# Design review: a nanobody against Immunity protein 70

Target, Immunity protein 70 from Lachnospiraceae (possibly a single domain): MELYLAKTLDGMKKYGPIYDLSMEPAERVESYQFGFEENEWLLDNVIDGINAECDTLLDDGDYDFISADKCKALKDYLKKMDKSMIPSEYHEVIQKLIEFSDKAIEYGTGMAIDL

Starting nanobody: QVQLQESGGGLVQAGGSLRLSCAASGGLSSFKAVAWFRQAPGKAREFAAGISGRGGYTDYEDSVKGRFTISRDNAKNTMYLQMNSLKPEDTAVYYCAASTIGFRRGLPYQEFYQYWGKGTQVTVSS

Folding the sequences together gives this model.
Amino acid sequence: MELYLAKTLDGMKKYGPIYDLSMEPAERVESYQFGFEENEWLLDNVIDGINAECDTLLDDGDYDFISADKCKALKDYLKKMDKSMIPSEYHEVIQKLIEFSDKAIEYGTGMAIDL
Amino acid sequence: QVQLQESGGGLVQAGGSLRLSCAASGGLSSFKAVAWFRQAPGKAREFAAGISGRGGYTDYEDSVKGRFTISRDNAKNTMYLQMNSLKPEDTAVYYCAASTIGFRRGLPYQEFYQYWGKGTQVTVSS
């Protein structure tokens, strides 16, 4: 299960409006791996909000892309979460989601979530 | 080496039904998304139905909604298209397709699929 951050979108494989970042080398895409426990927690607590804010269709075993113009909404959603309700073991994956959303805005690119 | 093979095509009268099958020789469990496309004479190949993810998220072209049902049976390494209330406009070669990527918004796009069957003819007479 991975997060992907595009450093560029030039020459990337595209399916309609959606970019596939999973086949790209590290100089073009930054990645962050997370385990089964984080994946299940995100599905139960976070993914429905991401789908609503970013117009994605993520569920278990799914991939989707979040363009830079949606990453502000993603970041705002994540920062509004009550941190006292987030177990400490999931703080890192949430921080990476925020970090990648910020970088996607900075680069003018996008990020992806592969559950 | 994965190969897809369609079956169940044929001639049927309007208002009739057919069930298409697609067998995956290398196993179906490695595919996160499966779909049916169709190509009518003189037309481009078009999306008809797709199924993605473990929960069985389905998507359908508007002209087949409520008449066609896509399903998959991983134990039998087979996916299906149940086609009811068939119309002459449904006449086409039907292709099964598969992808190793779970990408719900990708289902309608031919470029999304790495594996394709050879097609089966469906002919609906009036």
């Amino acid at each position: 299960m991975e997060l992907y951050l595009a450093k560029t979108l030039d020459g990337m494989k595209k399916y309609g409006p959606i970019y596939d970042l999973s086949m790209e080398p590290a100089e073009r895409v930054e990645s962050y791996q997370f385990g089964f426990e984080e994946n299940e927690w995100l599905l139960d607590n976070v993914i429905d909000g991401i789908n609503a804010e970013c117009d994605t269709l993520l569920d278990d075993g799914d991939y989707d892309f979040i363009s830079a113009d949606k990453c502000k909404a993603l970041k705002d959603y994540l920062k509004k979460m009550d941190k006292s309700m987030i177990p400490s073991e999931y703080h890192e994956v949430i921080q990476k989601l925020i970090e990648f959303s910020d970088k996607a805005i900075e680069y003018g690119t996008g990020m992806a979530i592969d559950l | 080496q994965v190969q897809l093979q369609e079956s169940g095509g044929g001639l049927v009268q309007a208002g009739g039904s057919l069930r298409l099958s697609c067998a995956a020789s290398g196993g179906l469990s490695s595919f996160k998304a499966v779909a049916w496309f169709r190509q009518a004479p003189g037309k481009a190949r078009e999306f008809a139905a797709g199924i993605s993810g473990r929960g069985g998220y389905t998507d359908y072209e508007d002209s087949v909604k409520g008449r066609f049902t896509i399903s998959r049976d991983n134990a039998k390494n087979t996916m299906y298209l149940q086609m009811n209330s068939l119309k002459p406009e449904d006449t086409a070669v039907y292709y099964c397709a598969a992808s190793t990527i779970g990408f719900r918004r990708g289902l309608p796009y031919q470029e999304f699929y790495q594996y394709w069957g050879k097609g089966t003819q469906v002919t609906v007479s009036s």

The site combined a target loop carrying Tyr15, Gly16, Pro17 and Ile18 with an aspartate-rich loop and strand running from Leu57 to Phe65. The binder reached both through CDR3, while CDR2 contacted target Asp60. Numbering is sequential along each chain, not by an antibody scheme. All structures and outcomes here were computed predictions, not laboratory measurements.

## 1. Ile101→Arg, Gly102→Ser, Glu111→Asp

In the starting CDR3, Ile101 grazed target Tyr15 and Asp20, Gly102 shared a backbone hydrogen bond with target Tyr63, and Glu111 rested against target Tyr15. The mutations appeared to leave predicted affinity much higher, and this candidate became the baseline.

Arg101 formed a salt bridge with target Asp20 and a hydrogen bond to Ser22. Ser102 kept the backbone bond and added a hydrogen bond to target Asp62, while Asp111 stayed against Tyr15. Pairing with those aspartates probably helped, though no mutation was tested alone.

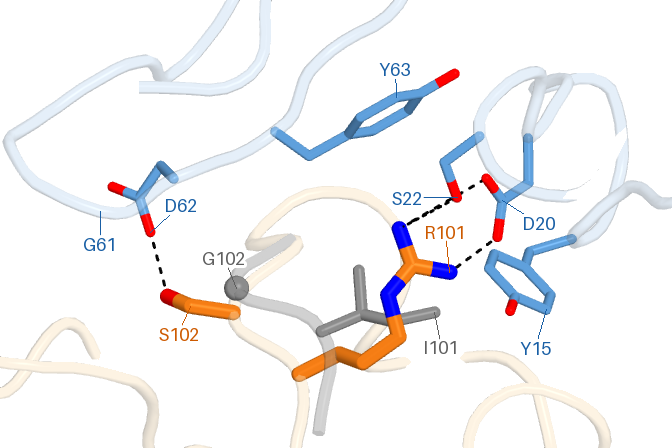
Gly102→Ser and Ile101→Arg, with old side chains gray, new ones orange, and target residues including Asp20, Ser22, Asp62 and Tyr63 blue. The close-ups each come from a single predicted structure, whose polar contacts are dashed; the description keeps to bonds found in a majority of the models.

## 2. Phe103→His, Arg104→Met, Gly106→Arg

Further along CDR3, Phe103 sat among target Tyr15, Ile18, Tyr63 and Asp64. Arg104 lay against target Leu57 and formed salt bridges with Asp59 and Asp62, while Gly106 brushed target Tyr15. So mutated, the binder was predicted to bind far less readily than the baseline.

No reliable binding arrangement emerged. Lost charge pairing, a more polar ring and crowding at position 106 were all possible causes.

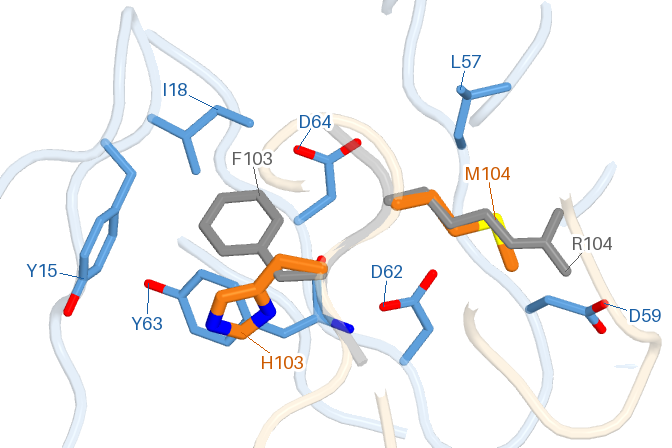
Phe103→His and Arg104→Met, with target Tyr15, Ile18, Asp59, Asp62 and Tyr63.

## 3. Arg54→Asn, Arg105→Lys, Tyr109→Gly

Arg54 in CDR2 paired with target Asp60. In CDR3, Arg105 lay against target Ile18 and Leu57, paired with Asp64 and hydrogen-bonded to the Phe65 backbone, while Tyr109 covered target Tyr15, Gly16 and Pro17. With these mutations, modelled binding was far looser, and the baseline stood.

The binder could not be placed with confidence. Giving up a charge, a guanidinium's hydrogen-bonding geometry and an aromatic ring may together have removed too much.

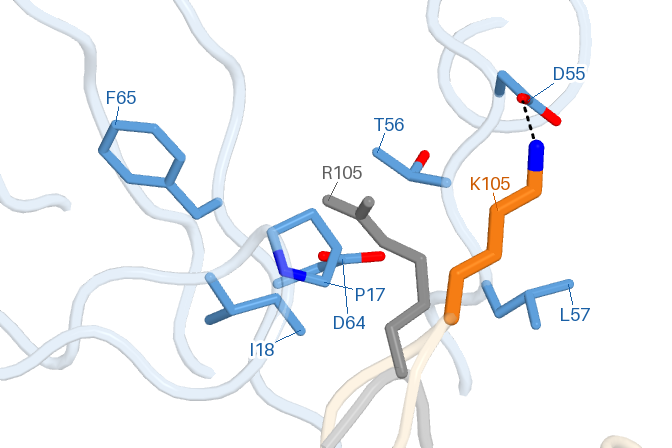
Arg105→Lys, with target Ile18, Leu57, Asp64 and Phe65.

## 4. Phe103→His, Tyr109→Val

Both original rings touched target Tyr15, with Phe103 also reaching Ile18, Tyr63 and Asp64, and Tyr109 reaching Gly16 and Pro17. Replacing them seemed to leave computed affinity lower, and neither mutation was kept.

The binder docked differently, with His103 just skimming target Asp62 and Val109 touching only Tyr15. This suggested that one or both rings had helped set its orientation.

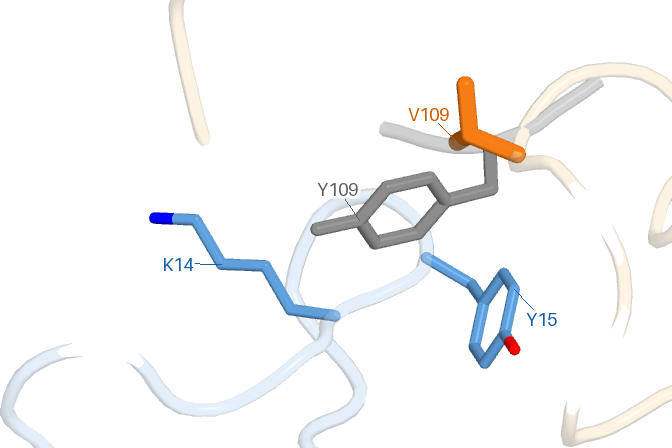
Tyr109→Val near target Lys14 and Tyr15, with the old binder laid onto the new pose.

## 5. Tyr57→Phe, Phe103→Trp, Phe112→Gly

Binder Tyr57, in CDR2, leaned on target Leu57. Phe103 occupied the patch around target Ile18 and Tyr63, and Phe112 in CDR3 met target Tyr15. The resulting candidate was expected to bind much less readily and was dropped.

Phe57 and Gly112 retained only marginal contact. Trp103 stayed on its patch, reaching target Asp20 instead of Asp64, and Arg105 gained target Pro17. Thinner packing at positions 57 and 112, or the bulkier ring at 103, could have been responsible.

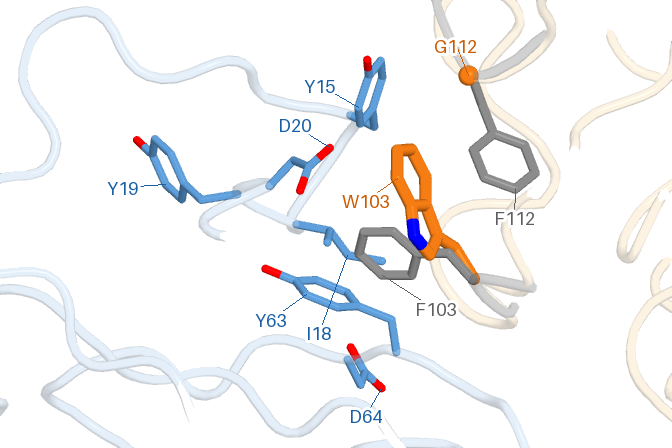
Phe103→Trp and Phe112→Gly, with target Tyr15, Ile18, Asp20 and Tyr63.

## 6. Arg54→Tyr, Tyr57→Phe, Arg105→Phe

The two arginines held salt bridges to target Asp60 and Asp64 respectively, and binder Tyr57 touched target Leu57. For this combination, the prediction was much looser binding, leaving the baseline unchanged.

There was no trustworthy pose to inspect. Neutral rings cannot form salt bridges, so leaving the acidic surface unpaired was a plausible cost.

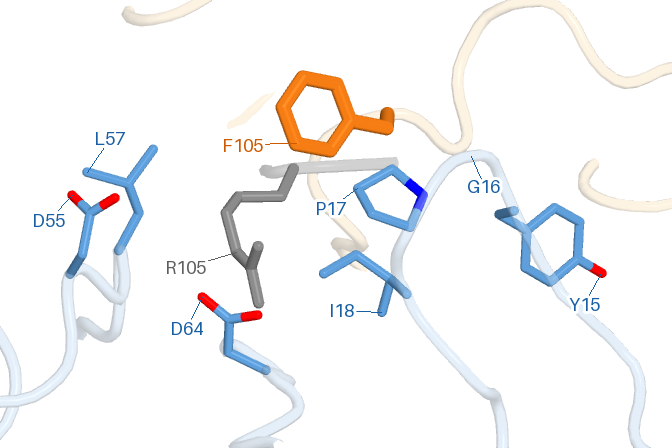
Arg105→Phe, with target Pro17, Ile18, Leu57 and Asp64.

## 7. Phe103→Leu, Tyr109→Leu

Phe103 spanned target Tyr15, Ile18, Tyr63 and Asp64, while Tyr109 lay along the target loop from Tyr15 to Pro17. The leucines appeared to leave predicted affinity far lower and were discarded.

In an altered pose, Leu103 touched target Tyr15, Asp20 and Tyr63, and Leu109 only Tyr15. Hydrophobicity alone was apparently insufficient, with a flat ring likely mattering at one position or both.

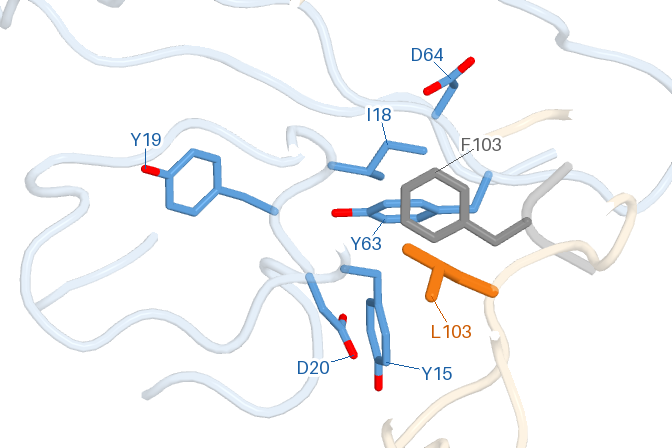
Phe103→Leu, with target Tyr15, Ile18, Asp20, Tyr63 and Asp64.

## 8. Ser102→Gln, Tyr109→Leu, Asp111→Lys

Ser102 hydrogen-bonded to target Asp62 and the Tyr63 backbone, Tyr109 covered the target's Tyr15 loop, and Asp111 touched Tyr15 itself. Carrying these mutations, the binder was modelled as binding far less readily, so the baseline remained.

Its placement was too uncertain to assign contacts. The longer side chain at 102 or the missing ring at 109 might have hurt, as might the charge reversal at 111.

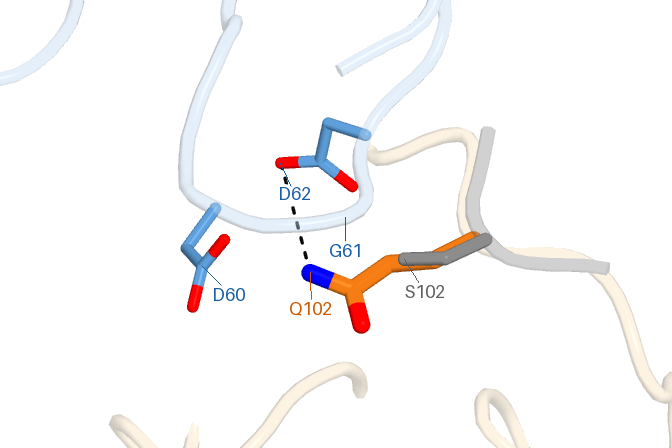
Ser102→Gln, with target Asp60, Gly61 and Asp62.

## 9. Ser99→Asn, Gly106→Ala

Within CDR3, Ser99 had no consistent target contact and Gly106 only grazed target Tyr15. With this pair, predicted binding was tighter, and both mutations entered the baseline.

Ala106 now packed against target Tyr15, while Asn99 still lacked a steady partner. The added methyl may have filled a small gap or stiffened the loop, although an indirect contribution from Asn99 could not be excluded.

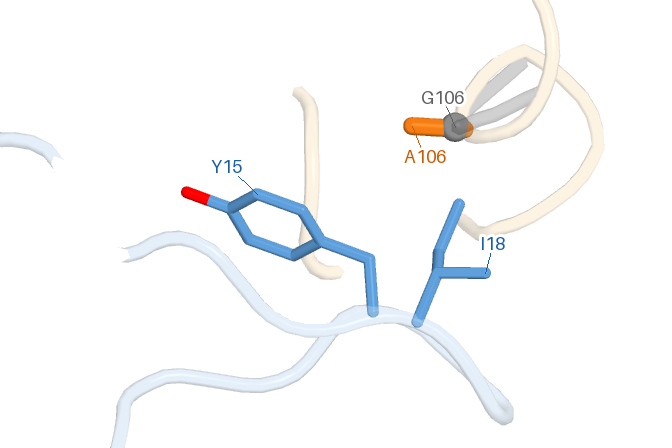
Gly106→Ala, with target Tyr15 and Ile18.

## 10. Tyr109→Leu, Phe112→Tyr

Tyr109 contacted target Tyr15, Gly16 and Pro17, and Phe112 also pressed on Tyr15. These mutations seemed to leave computed affinity far below that of the new baseline, and were not retained.

No dependable pose was found. Every candidate carrying Leu109 had fared much worse, which cast suspicion on losing that ring, but the added hydroxyl at 112 could also have contributed.

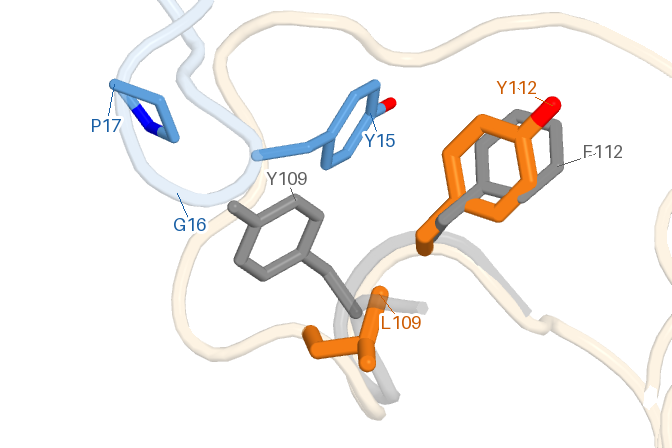
Tyr109→Leu and Phe112→Tyr near target Tyr15, Gly16 and Pro17, with the variant laid onto the earlier design's pose.

## 11. Arg54→Tyr, Ser102→Asn, Phe112→Ile

Arg54 paired with target Asp60, Ser102 bonded to target Asp62 and Tyr63, and Phe112 rested on target Tyr15. Once mutated, the binder was expected to bind much less readily, and the baseline held.

Tyr54 made no stable contact. Asn102 kept both hydrogen bonds but lost its packing against target Asp62. Ile112 still touched target Tyr15, and Asp111 regained contact there. The missing salt bridge was one likely cost, perhaps compounded by a poorer CDR3 fit.

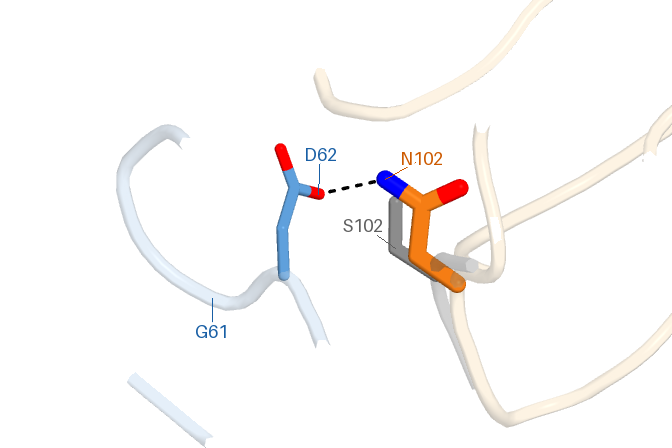
Ser102→Asn, with target Gly61 and Asp62.

## 12. Gly53→Asp, Arg104→Val

Gly53 in CDR2 brushed target Asp62, while Arg104 touched target Leu57 and paired with Asp59 and Asp62. This candidate's modelled binding was looser, and it was set aside.

Asp53 found no lasting partner. Val104 still packed against target Leu57 and Asp62 and made a backbone hydrogen bond to the latter, but both salt bridges were gone. Removing positive charge and adding negative charge probably suited this acidic region poorly.

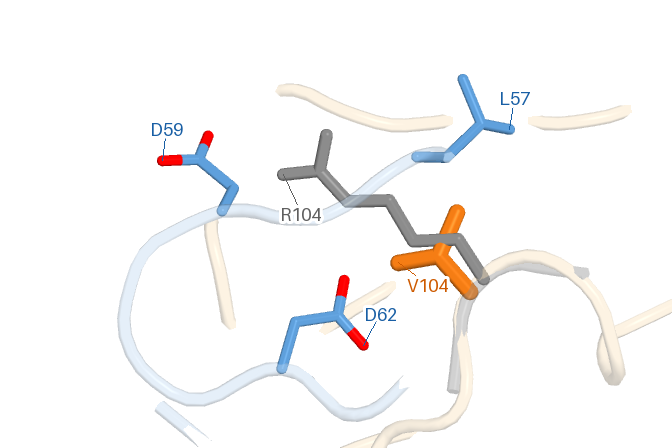
Arg104→Val, with target Leu57, Asp59 and Asp62.

## 13. Ala33→Ser, Arg54→Lys

Ala33 in CDR1 made no regular target contact, and Arg54 held the salt bridge to target Asp60. The pair appeared to leave predicted affinity higher and was carried forward.

Lys54 preserved the bridge and also packed against Asp60, while Ser33 remained without steady contact. Lysine may have fitted more closely with the same charge, though Ser33 could have acted indirectly.

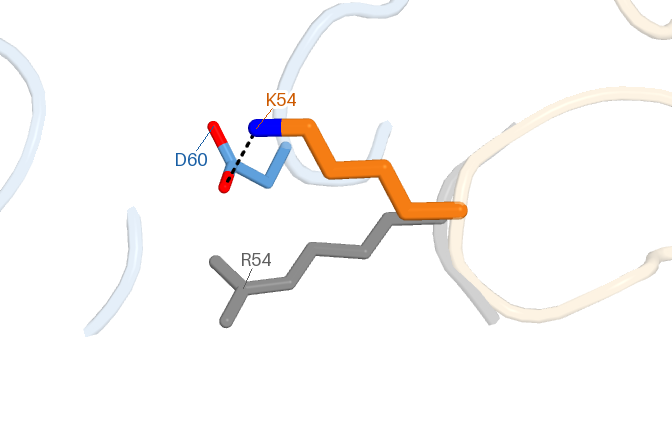
Arg54→Lys, with target Asp60.

## 14. Ser102→Tyr, Arg104→Trp, Phe112→Val

Ser102 hydrogen-bonded to target Asp62 and Tyr63, Arg104 paired with target Asp59 and Asp62, and Phe112 met target Tyr15. So changed, the binder was predicted to bind far less readily, and the baseline stayed.

Tyr102 packed against target Tyr15, Asp20 and Tyr63, trading its former hydrogen bonds for one to Asp20. Trp104 touched target Leu57 and hydrogen-bonded to Asp62, without salt bridges. Val112 kept contact with target Tyr15, Tyr109 lost it, and Arg105 gained target Pro17. The new packing apparently could not replace the backbone and charge pairing.

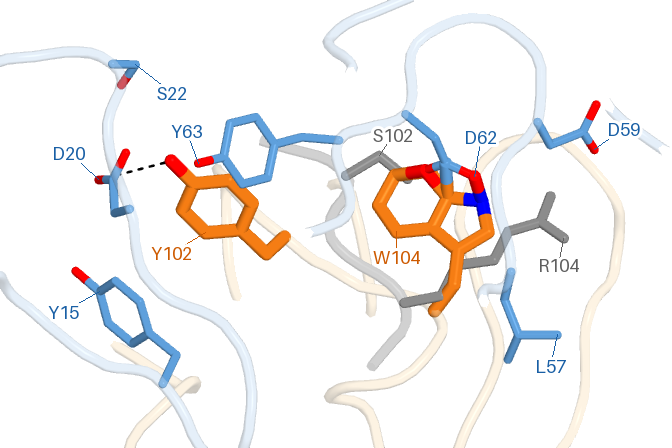
Ser102→Tyr and Arg104→Trp, with target Asp20, Leu57, Asp59, Asp62 and Tyr63.

## 15. Arg105→Ser, Phe112→Ala

Arg105 reached across target Ile18 and Leu57 to Asp64 and the Phe65 backbone, while Phe112 lay on target Tyr15. With both shortened, computed binding was looser, and neither mutation was adopted.

Ser105 touched target Ile18 and hydrogen-bonded to Asp64, losing the salt bridge and the Leu57 and Phe65 contacts. Ala112 still met target Tyr15, but Ala106 and Tyr109 did not. Ala106 now touched target Ile18, Arg101 paired with target Asp114, and Asp111 bonded to the target's Gly16 backbone. These gains seemingly fell short of the losses.

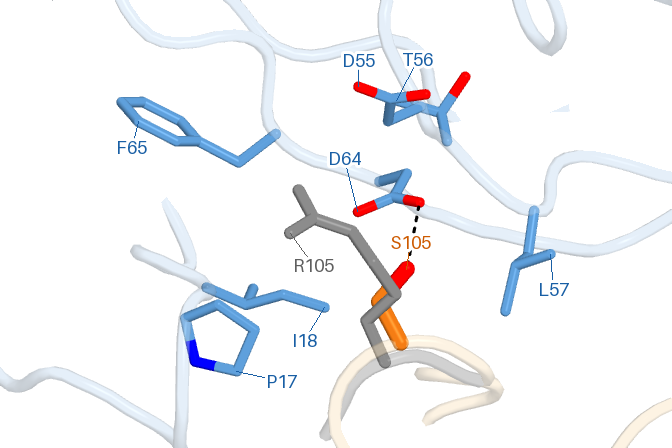
Arg105→Ser, with target Ile18, Leu57, Asp64 and Phe65.

## The best design and what the target favored

Candidate 13 was best overall, with far stronger predicted binding than the start. It carried Ala33→Ser, Arg54→Lys, Ser99→Asn, Ile101→Arg, Gly102→Ser, Gly106→Ala and Glu111→Asp, and its interface was modelled with confidence.

Final sequence: QVQLQESGGGLVQAGGSLRLSCAASGGLSSFKSVAWFRQAPGKAREFAAGISGKGGYTDYEDSVKGRFTISRDNAKNTMYLQMNSLKPEDTAVYYCAANTRSFRRALPYQDFYQYWGKGTQVTVSS

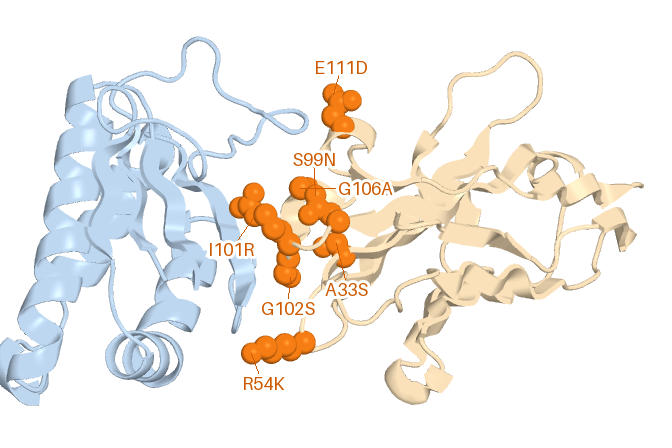
The whole final complex, with the target pale blue, the binder pale orange, and side chains that differ from the start as orange spheres.

The predictions favored positive charges facing the target's aspartates: binder Lys54 at Asp60, Arg101 at Asp20, Arg104 at Asp59 and Asp62, and Arg105 at Asp64. At position 102 they favored a small serine, which hydrogen-bonded to target Asp62 while its backbone paired with Tyr63. Around target Tyr15, they preferred the rings of binder Phe103, Tyr109 and Phe112 with a compact Ala106, while binder Tyr57 covered target Leu57.

Because mutations always came in groups, these individual preferences remained inferences. On that evidence, the predictions argued against neutralizing positions 54, 104 or 105, adding negative charge beside the acidic strand, enlarging Ser102, or replacing the rings around target Tyr15, even with other aromatics.